Designing a minibinder against Meloidogyne adenine phosphoribosyltransferase

Target sequence: MNENDLKQQIDSLIRSYPDFPSKGVLFRDVLPLFSNPTLVRSLCCYIANRYKNKIDLVAGLEARGFLFGPIIALELGIPFVPVRKSGKLPGPVISASYQKEYGKDVFEVQQDALSAGQRVLIVDDLLGMLRGETLMSLIFVTEGI

Starting binder sequence: EEDEEEEEEEKESYQAIMKVKAIILIALAAGKVDQEELNKYLNEFVKKLEALDSEEEREEVVLEFAEFLTDKAKQ

Modelled complex:
């Protein structure tokens, strides 16, 4: 299945909810996609093949990255690492110390989940793909040291 | 605190800012930036994101930031 066929099928399943969660927002709901497991598999295999031999692990942002990230990682046979808002992960974590002016939400990742030099695919949602971009809101690969 | 968190999540730039925070967290964990660099880059890109009025423009800036850190790591 090629990228254009994927976009067309995904777009037909995504729902739009005007004024959610507040007025003036058009919410794009990707959850109906998961009623079509063949399509979800095709999408995640497409993304996995794009990054084959280019990445060492997948980091998924809560919450939508938890839906797609593990599937992509399993297809590639590489680890999946959840990235969560502070206070949600057990054990020692790595967190970025932000000034309060940059917002209150701080992401954390478990201290032993990443190593220097790893090439990381960060996965969030599908909005980039819907707008015709090749990479969803998948951020990209960090280079090793 | 809860009301402030809810307002923050409804801001147009919130999702893009969260993506920038995630990128720089991974860069920090991978040894690409230190805490001082983190604050510098976060401040620069958050201001840029808050000045934009379209989701497409914000997504482009998030990708620009990711490419910037990738290029910096190669040096």
């Amino acid at each position: 299945m090629n990228e254009n066929d994927l976009k067309q099928q995904i777009d037909s399943l995504i729902r739009s909810y005007p004024d959610f969660p507040s007025k003036g927002v058009l919410f794009r709901d990707v959850l109906p996609l998961f009623s079509n497991p063949t399509l979800v598999r095709s999408l995640c295999c497409y993304i996995a093949n794009r990054y084959k031999n280019k990445i060492d692990l997948v980091a998924g942002l809560e919450a939508r990255g938890f839906l797609f990230g593990p599937i992509i990682a399993l297809e590639l046979g590489i680890p999946f690492v959840p990235v969560r808002k502070s206070g949600k992960l057990p054990g020692p974590v790595i967190s970025a110390s932000y000034q309060k002016e940059y917002g209150k939400d701080v992401f954390e990742v478990q201290q032993d989940a990443l190593s220097a030099g790893q090439r990381v695919l960060i996965v969030d949602d599908l909005l980039g793909m819907l707008r015709g971009e090749t990479l969803m809101s998948l951020i990209f690969v960090t280079e090793g040291i | 605190e809860e009301d402030e968190e809810e307002e923050e999540e409804e801001k147009e730039s919130y999702q893009a800012i969260m993506k920038v925070k995630a990128i720089i967290l991974i860069a920090l964990a991978a040894g690409k930036v230190d805490q001082e660099e983190l604050n510098k880059y976060l401040n620069e890109f958050v201001k840029k994101l808050e000045a934009l009025d379209s989701e497409e423009e914000r997504e482009e800036v998030v990708l620009e930031f990711a490419e910037f850190l990738t290029d910096k790591a190669k040096q």

The site on this enzyme combines a nonpolar strand surface (L61, I94, F107, V109, I122), the acidic pair D124 and D125, and the tyrosines Y98 and Y102. The 75-residue binder lays helix 2 across it, flanked by helices 3 and 4. All structures and effects on binding are a model's predictions, presumably reasonable but not measured.

Each step mutates the parent sequence, meaning the best design so far. Below, residues belong to the binder unless marked as the target's.

Q: In helix 2, L25 rests against target I94, F107 and V109, while E10 in helix 1 grazes target P21 and S22. Is there any binding benefit from E10M+L25E?

A: None. It is a large predicted liability, and no reliable complex emerges. Burying a charge in a nonpolar patch is the likely cause, though L25E is not tested alone.

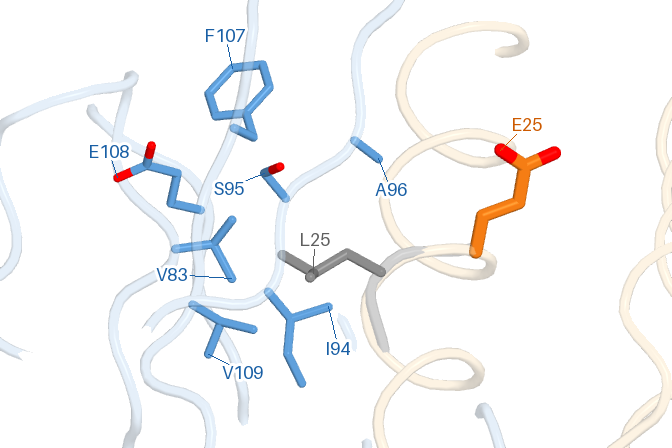
L25E near target I94, F107 and V109, with the old side chain gray, the new one orange and target residues blue. Each close-up shows one of several predicted models, with close polar atoms joined by dashes; the discussion ignores those that don't recur across predictions.

Q: K21 lies against target Y98 and hydrogen-bonds to the target backbone at Y102 and D105, while A30 skims target S115. Is K21E+A30Q bad news for binding?

A: No, the prediction is neither good nor bad, so the parent sequence stays. The binder shifts, with E21 bonding to the target backbone at F107 and Q30 at S115 and Q118. Gains may simply offset losses.

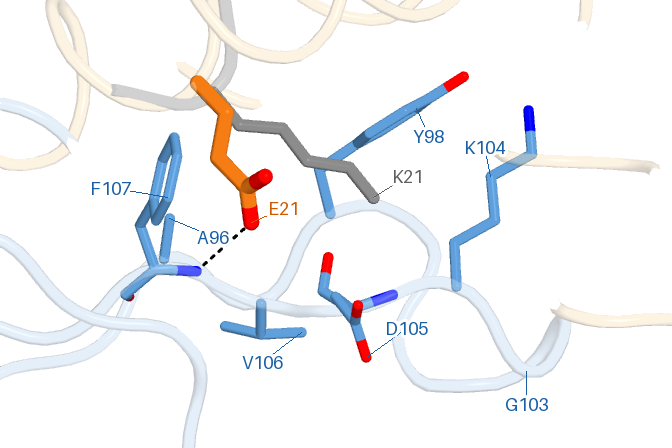
K21E beside target A96, Y98, D105 and F107.

Q: K19 in helix 2 forms a salt bridge with target D124. Does K19R weaken or strengthen the binder's grip?

A: It strengthens the predicted grip and is carried forward. R19 pairs with target D124 and D125 and leans on target L138. Arginine's longer reach may suit this partly acidic, partly nonpolar spot better than lysine does.

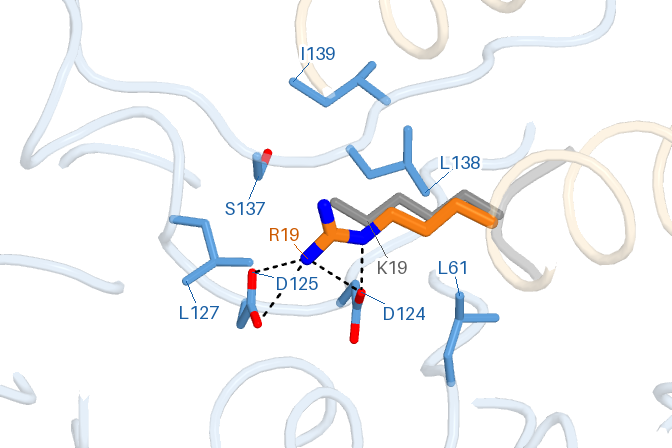
K19R beside target D124, D125 and L138.

Q: R19 pairs with the target aspartates, Q35 bonds to the backbone of target S97, and E59 pairs with target R131. Does R19Y+Q35T+E59W bring any benefit?

A: None, it is a predicted liability. Y19 and W59 both touch target L138, but those polar links disappear, and their combined loss may outweigh the aromatic contact.

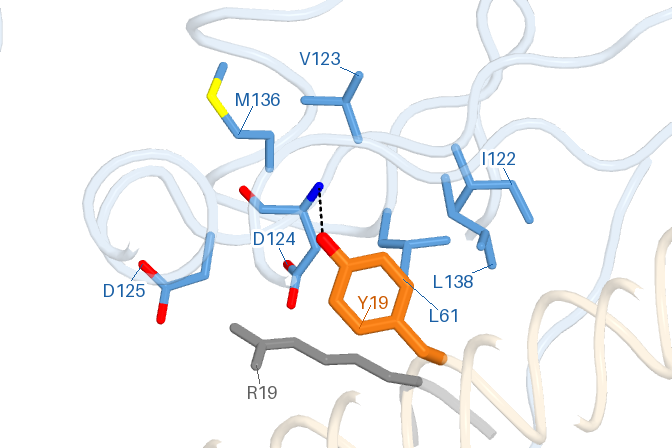
R19Y beside target D124, D125 and L138.

Q: K21 bonds to the target backbone, and L42 in helix 3 sits against target Y98 and Y102. Is K21R+L42S bad news?

A: Yes, predicted binding falls. R21 hardly reaches the target, S42 keeps only target Y98, and N43 and V46 let go of target Y102. A looser hold around the tyrosines probably contributes.

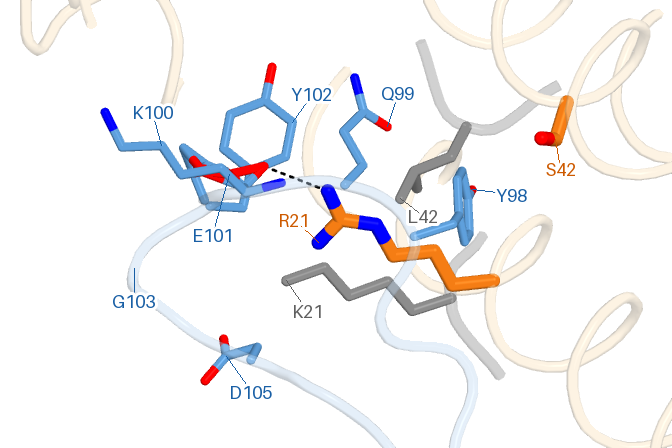
K21R+L42S near target Y98, Y102 and D105.

Q: E10 has no stable partner, and A66 in helix 4 just brushes target I139 and F140. Does E10Q+A66L weaken or strengthen the grip?

A: It greatly weakens the predicted grip, leaving no trustworthy bound arrangement. Leucine may be too bulky at position 66, but an effect of losing E10 cannot be excluded.

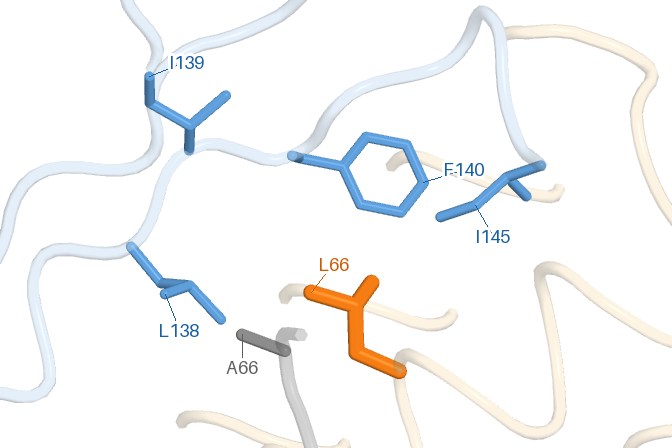
A66L near target L138, I139 and F140.

Q: K21 bonds to the target backbone at Y102 and D105, while nearby I24 makes no lasting contact. Any benefit from K21Q+I24Y?

A: Yes, a predicted benefit, and both mutations join the parent sequence. The binder shifts, Y24 meets target A96, and Q21 nestles against target A96, Y98 and F107 while bonding to the target backbone at D105 and F107. A neutral amide plausibly suits this exposed backbone, though either mutation could drive the gain.

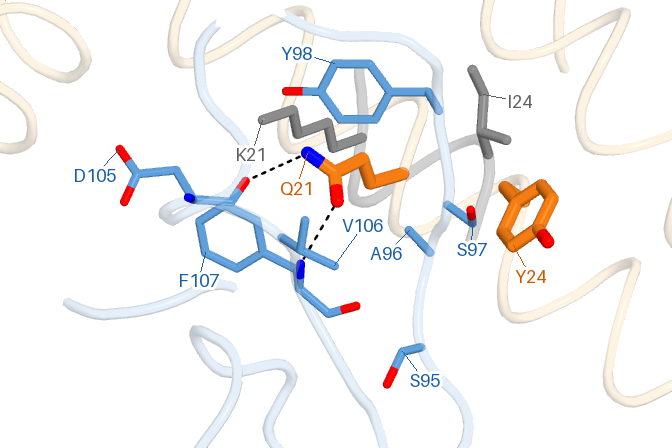
K21Q+I24Y beside target A96, Y98, D105 and F107.

Q: M18 in helix 2 contacts target L61 and F107, and Y24 contacts target A96. Is M18K+Y24F bad news?

A: Yes, in the model it is. K18 keeps those neighbors and adds a salt bridge to target D124 and a bond to the backbone of target E62. F24 still meets target A96, but Q15 loses target D125 and L25 loses target V109. These mixed changes do not clearly explain the decline.

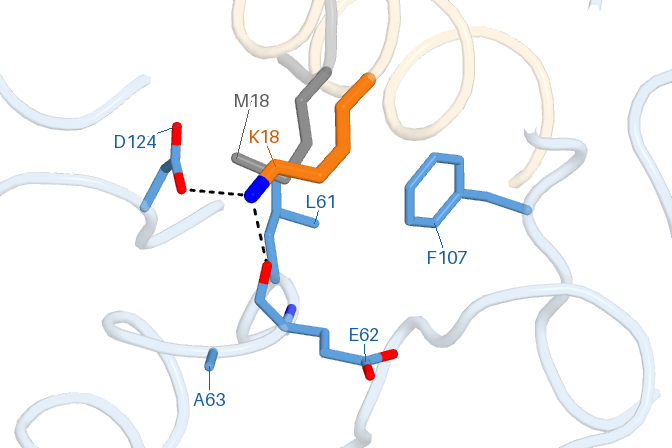
M18K among target L61, E62, F107 and D124.

Q: Loop residue K11 grazes target Y102, A30 touches target A116 and I145, and V46 touches target Y98. Does K11Y+A30Q+V46I loosen or tighten the grip?

A: It loosens the modelled grip. The binder shifts, Y11 finds target V25, Q30 bonds to the backbone of target Q118, and I46 stays on target Y98. The contacts reveal no obvious culprit.

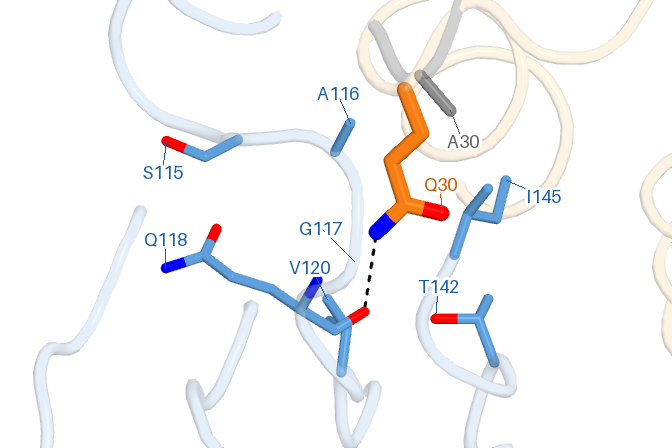
A30Q near target S115, A116, Q118 and I145.

Q: R19 pairs with target D124, while E50 in helix 3 has no regular partner. Does binding benefit from R19K+E50N?

A: No, it is a computed liability. The binder shifts, and K19 touches target D124 without a salt bridge. This fits the earlier preference for arginine over lysine, although E50N may contribute.

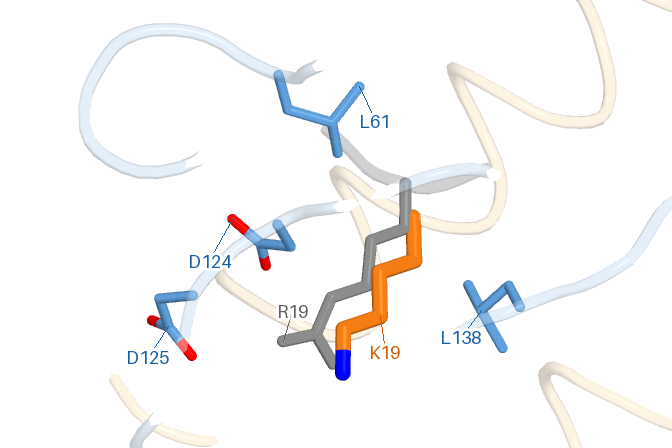
R19K near target D124, D125 and L138.

Q: M18 lies against target L61 and F107, L28 lies against target I94, and E50 remains unengaged. Is M18K+L28A+E50I bad news?

A: No, it is predicted good news and becomes the parent sequence. K18 again links to target E62 and D124, A28 eases away from target I94, and I50 reaches target Y102. Since M18K also appears in a losing step, its companions probably matter, perhaps through nonpolar contact with the tyrosine ring.

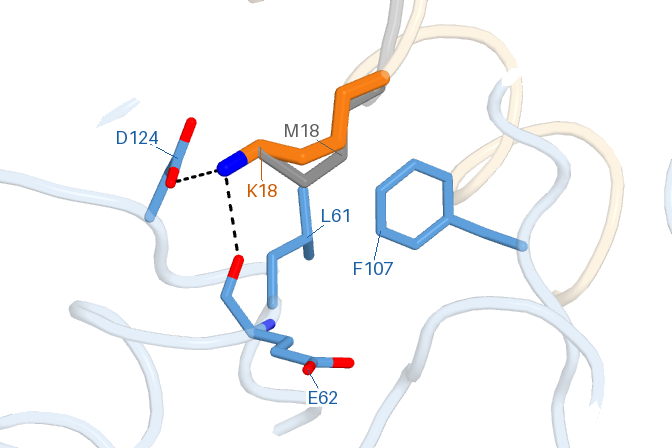
M18K among target L61, E62, F107 and D124.

Q: E8 in helix 1 lies along target G103 to D105, bonding to the backbone, while L63 in helix 4 skims target L138. Does E8Q+L63P weaken or strengthen the grip?

A: It weakens the expected grip. P63 contacts target L138, but Q8 disengages and E9 loses its salt bridge to target K85. Proline may also distort helix 4.

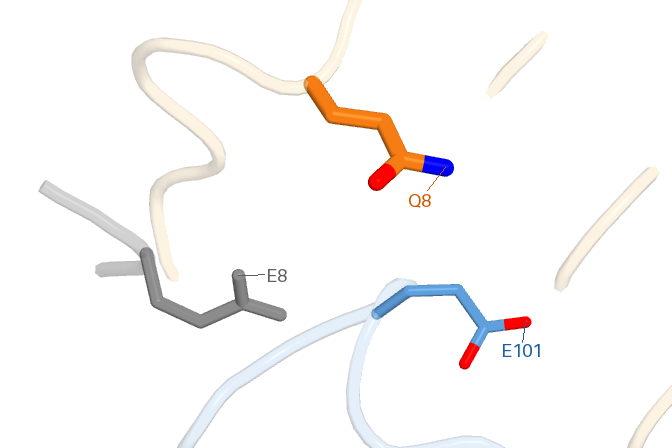
E8Q near target E101, with the old binder overlaid on the new arrangement.

Q: N43 bonds to the target backbone at S97 and Q99, V46 touches target Y102, and K74 touches target I145. Any benefit from N43E+V46Q+K74E?

A: None, predicted binding suffers. Q46 keeps target Y102, but E43 and E74 make only glancing contact. Glutamate's side chain cannot donate hydrogen bonds as asparagine's does, and E74 may be repelled by target E143.

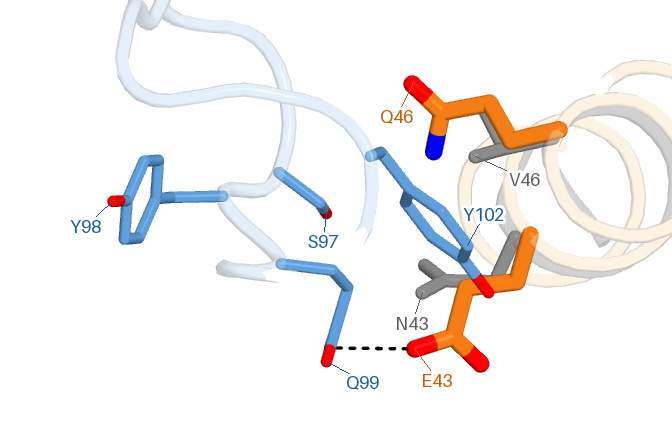
N43E+V46Q near target S97, Y98, Q99 and Y102.

Q: R19 pairs with target D124, and L42 now only brushes target A96 and S97. Is R19P+L42F bad news?

A: Yes, bad news for predicted binding. F42 settles against target S97 and Y98, but the binder shifts and P19 offers little contact. Proline probably disturbs the main binding helix.

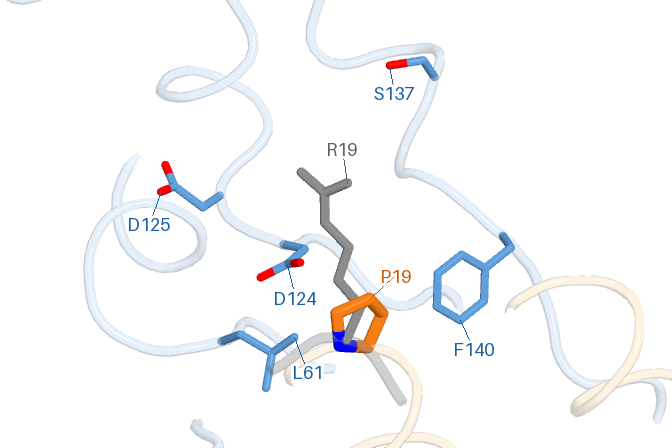
R19P near target L61, D124 and D125.

Q: Q21 and N43 both bond to the target backbone, and E59 sits by the like-charged target E133. Does Q21L+N43F+E59N weaken or strengthen the grip?

A: It sharply weakens the predicted grip. L21 still touches target A96, Y98 and F107 but makes no hydrogen bonds to them, while F43 and N59 disengage. Nonpolar bulk seems a poor substitute for the amides at 21 and 43.

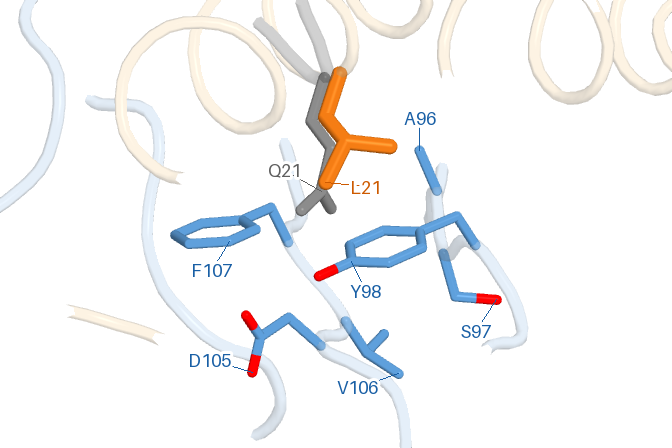
Q21L beside target A96, Y98, D105 and F107.

Q: R19 pairs with target D124, E59 neighbors target E133, and K74 rests on target I145. Is there any benefit from R19L+E59T+K74R?

A: No predicted benefit and no harm, so the parent sequence stays. L19 gives up the salt bridge, T59 leaves target E133, and R74 pairs with target E143. These effects may cancel, or each may be small.

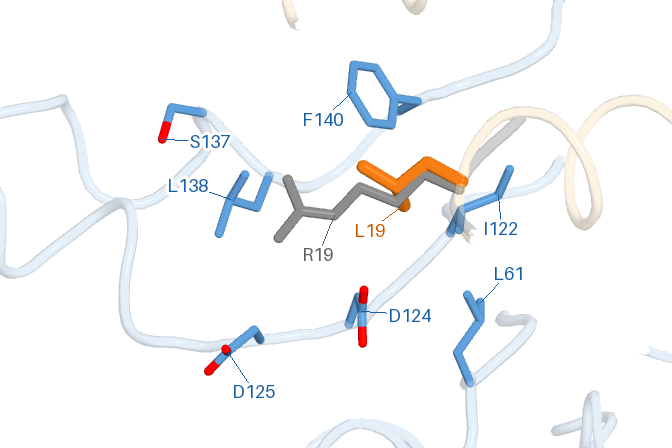
R19L near target L61, I122, D124 and L138.

Q: I17 in helix 2 touches target Y98, and V46 in helix 3 touches target Y102. Is I17M+V46I bad news?

A: No, the model finds it good news, and both mutations are kept. M17 and I46 each contact both tyrosines, suggesting a snugger nonpolar fit around the rings. E55 also gains a salt bridge with target R131.

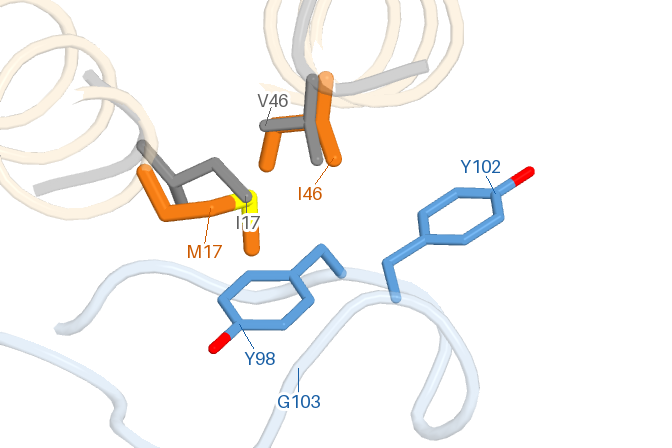
I17M+V46I beside target Y98 and Y102.

Q: R19 pairs with target D124 and D125 and leans on target L138. Does R19L alone weaken or strengthen the grip?

A: Neither. The predicted grip is essentially unchanged, and R19 stays. L19 makes only faint contact, so arginine's salt bridges appear dispensable here, perhaps because K18 already serves target D124 and Q15 picks up target D125.

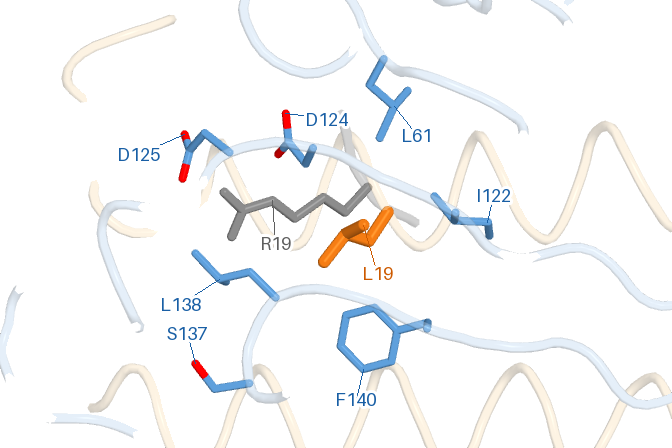
R19L near target L61, I122, D124 and D125.

The best design carries I17M+M18K+K19R+K21Q+I24Y+L28A+V46I+E50I. Its interface is confidently modelled, and it is predicted to bind far better than the start.

Final binder sequence: EEDEEEEEEEKESYQAMKRVQAIYLIAAAAGKVDQEELNKYLNEFIKKLIALDSEEEREEVVLEFAEFLTDKAKQ

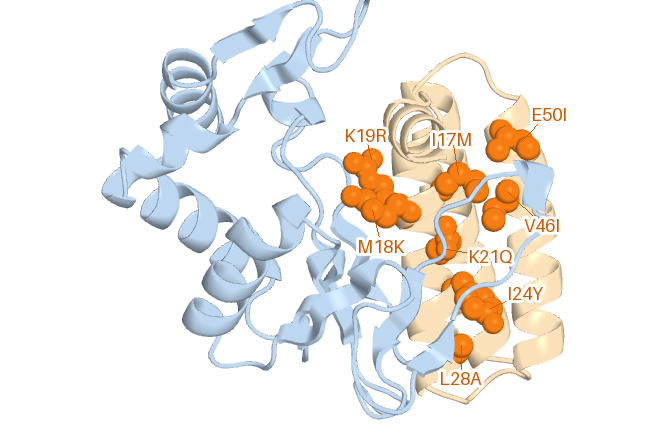
The final complex, with the target pale blue, the binder pale orange and mutated side chains as orange spheres.

The predictions favor a nonpolar face on helix 2, with L25 against target I94, F107 and V109 and I26 against target L114, V120 and I122. They favor amides at 21 and 43 that bond to the target backbone, Y24 beside target A96, and hydrophobic side chains at 17, 46 and 50 around the target tyrosines. Positive charge near target D124 also features: arginine beats lysine at 19, although leucine does about as well in later designs carrying K18.

Most of these preferences are inferred from combined mutations. With that caution, the predictions argue against charge at 25, proline within the helices, nonpolar replacements for the amides, and added bulk at 66. They also suggest keeping E8 and E10, since every step that replaces either fares worse.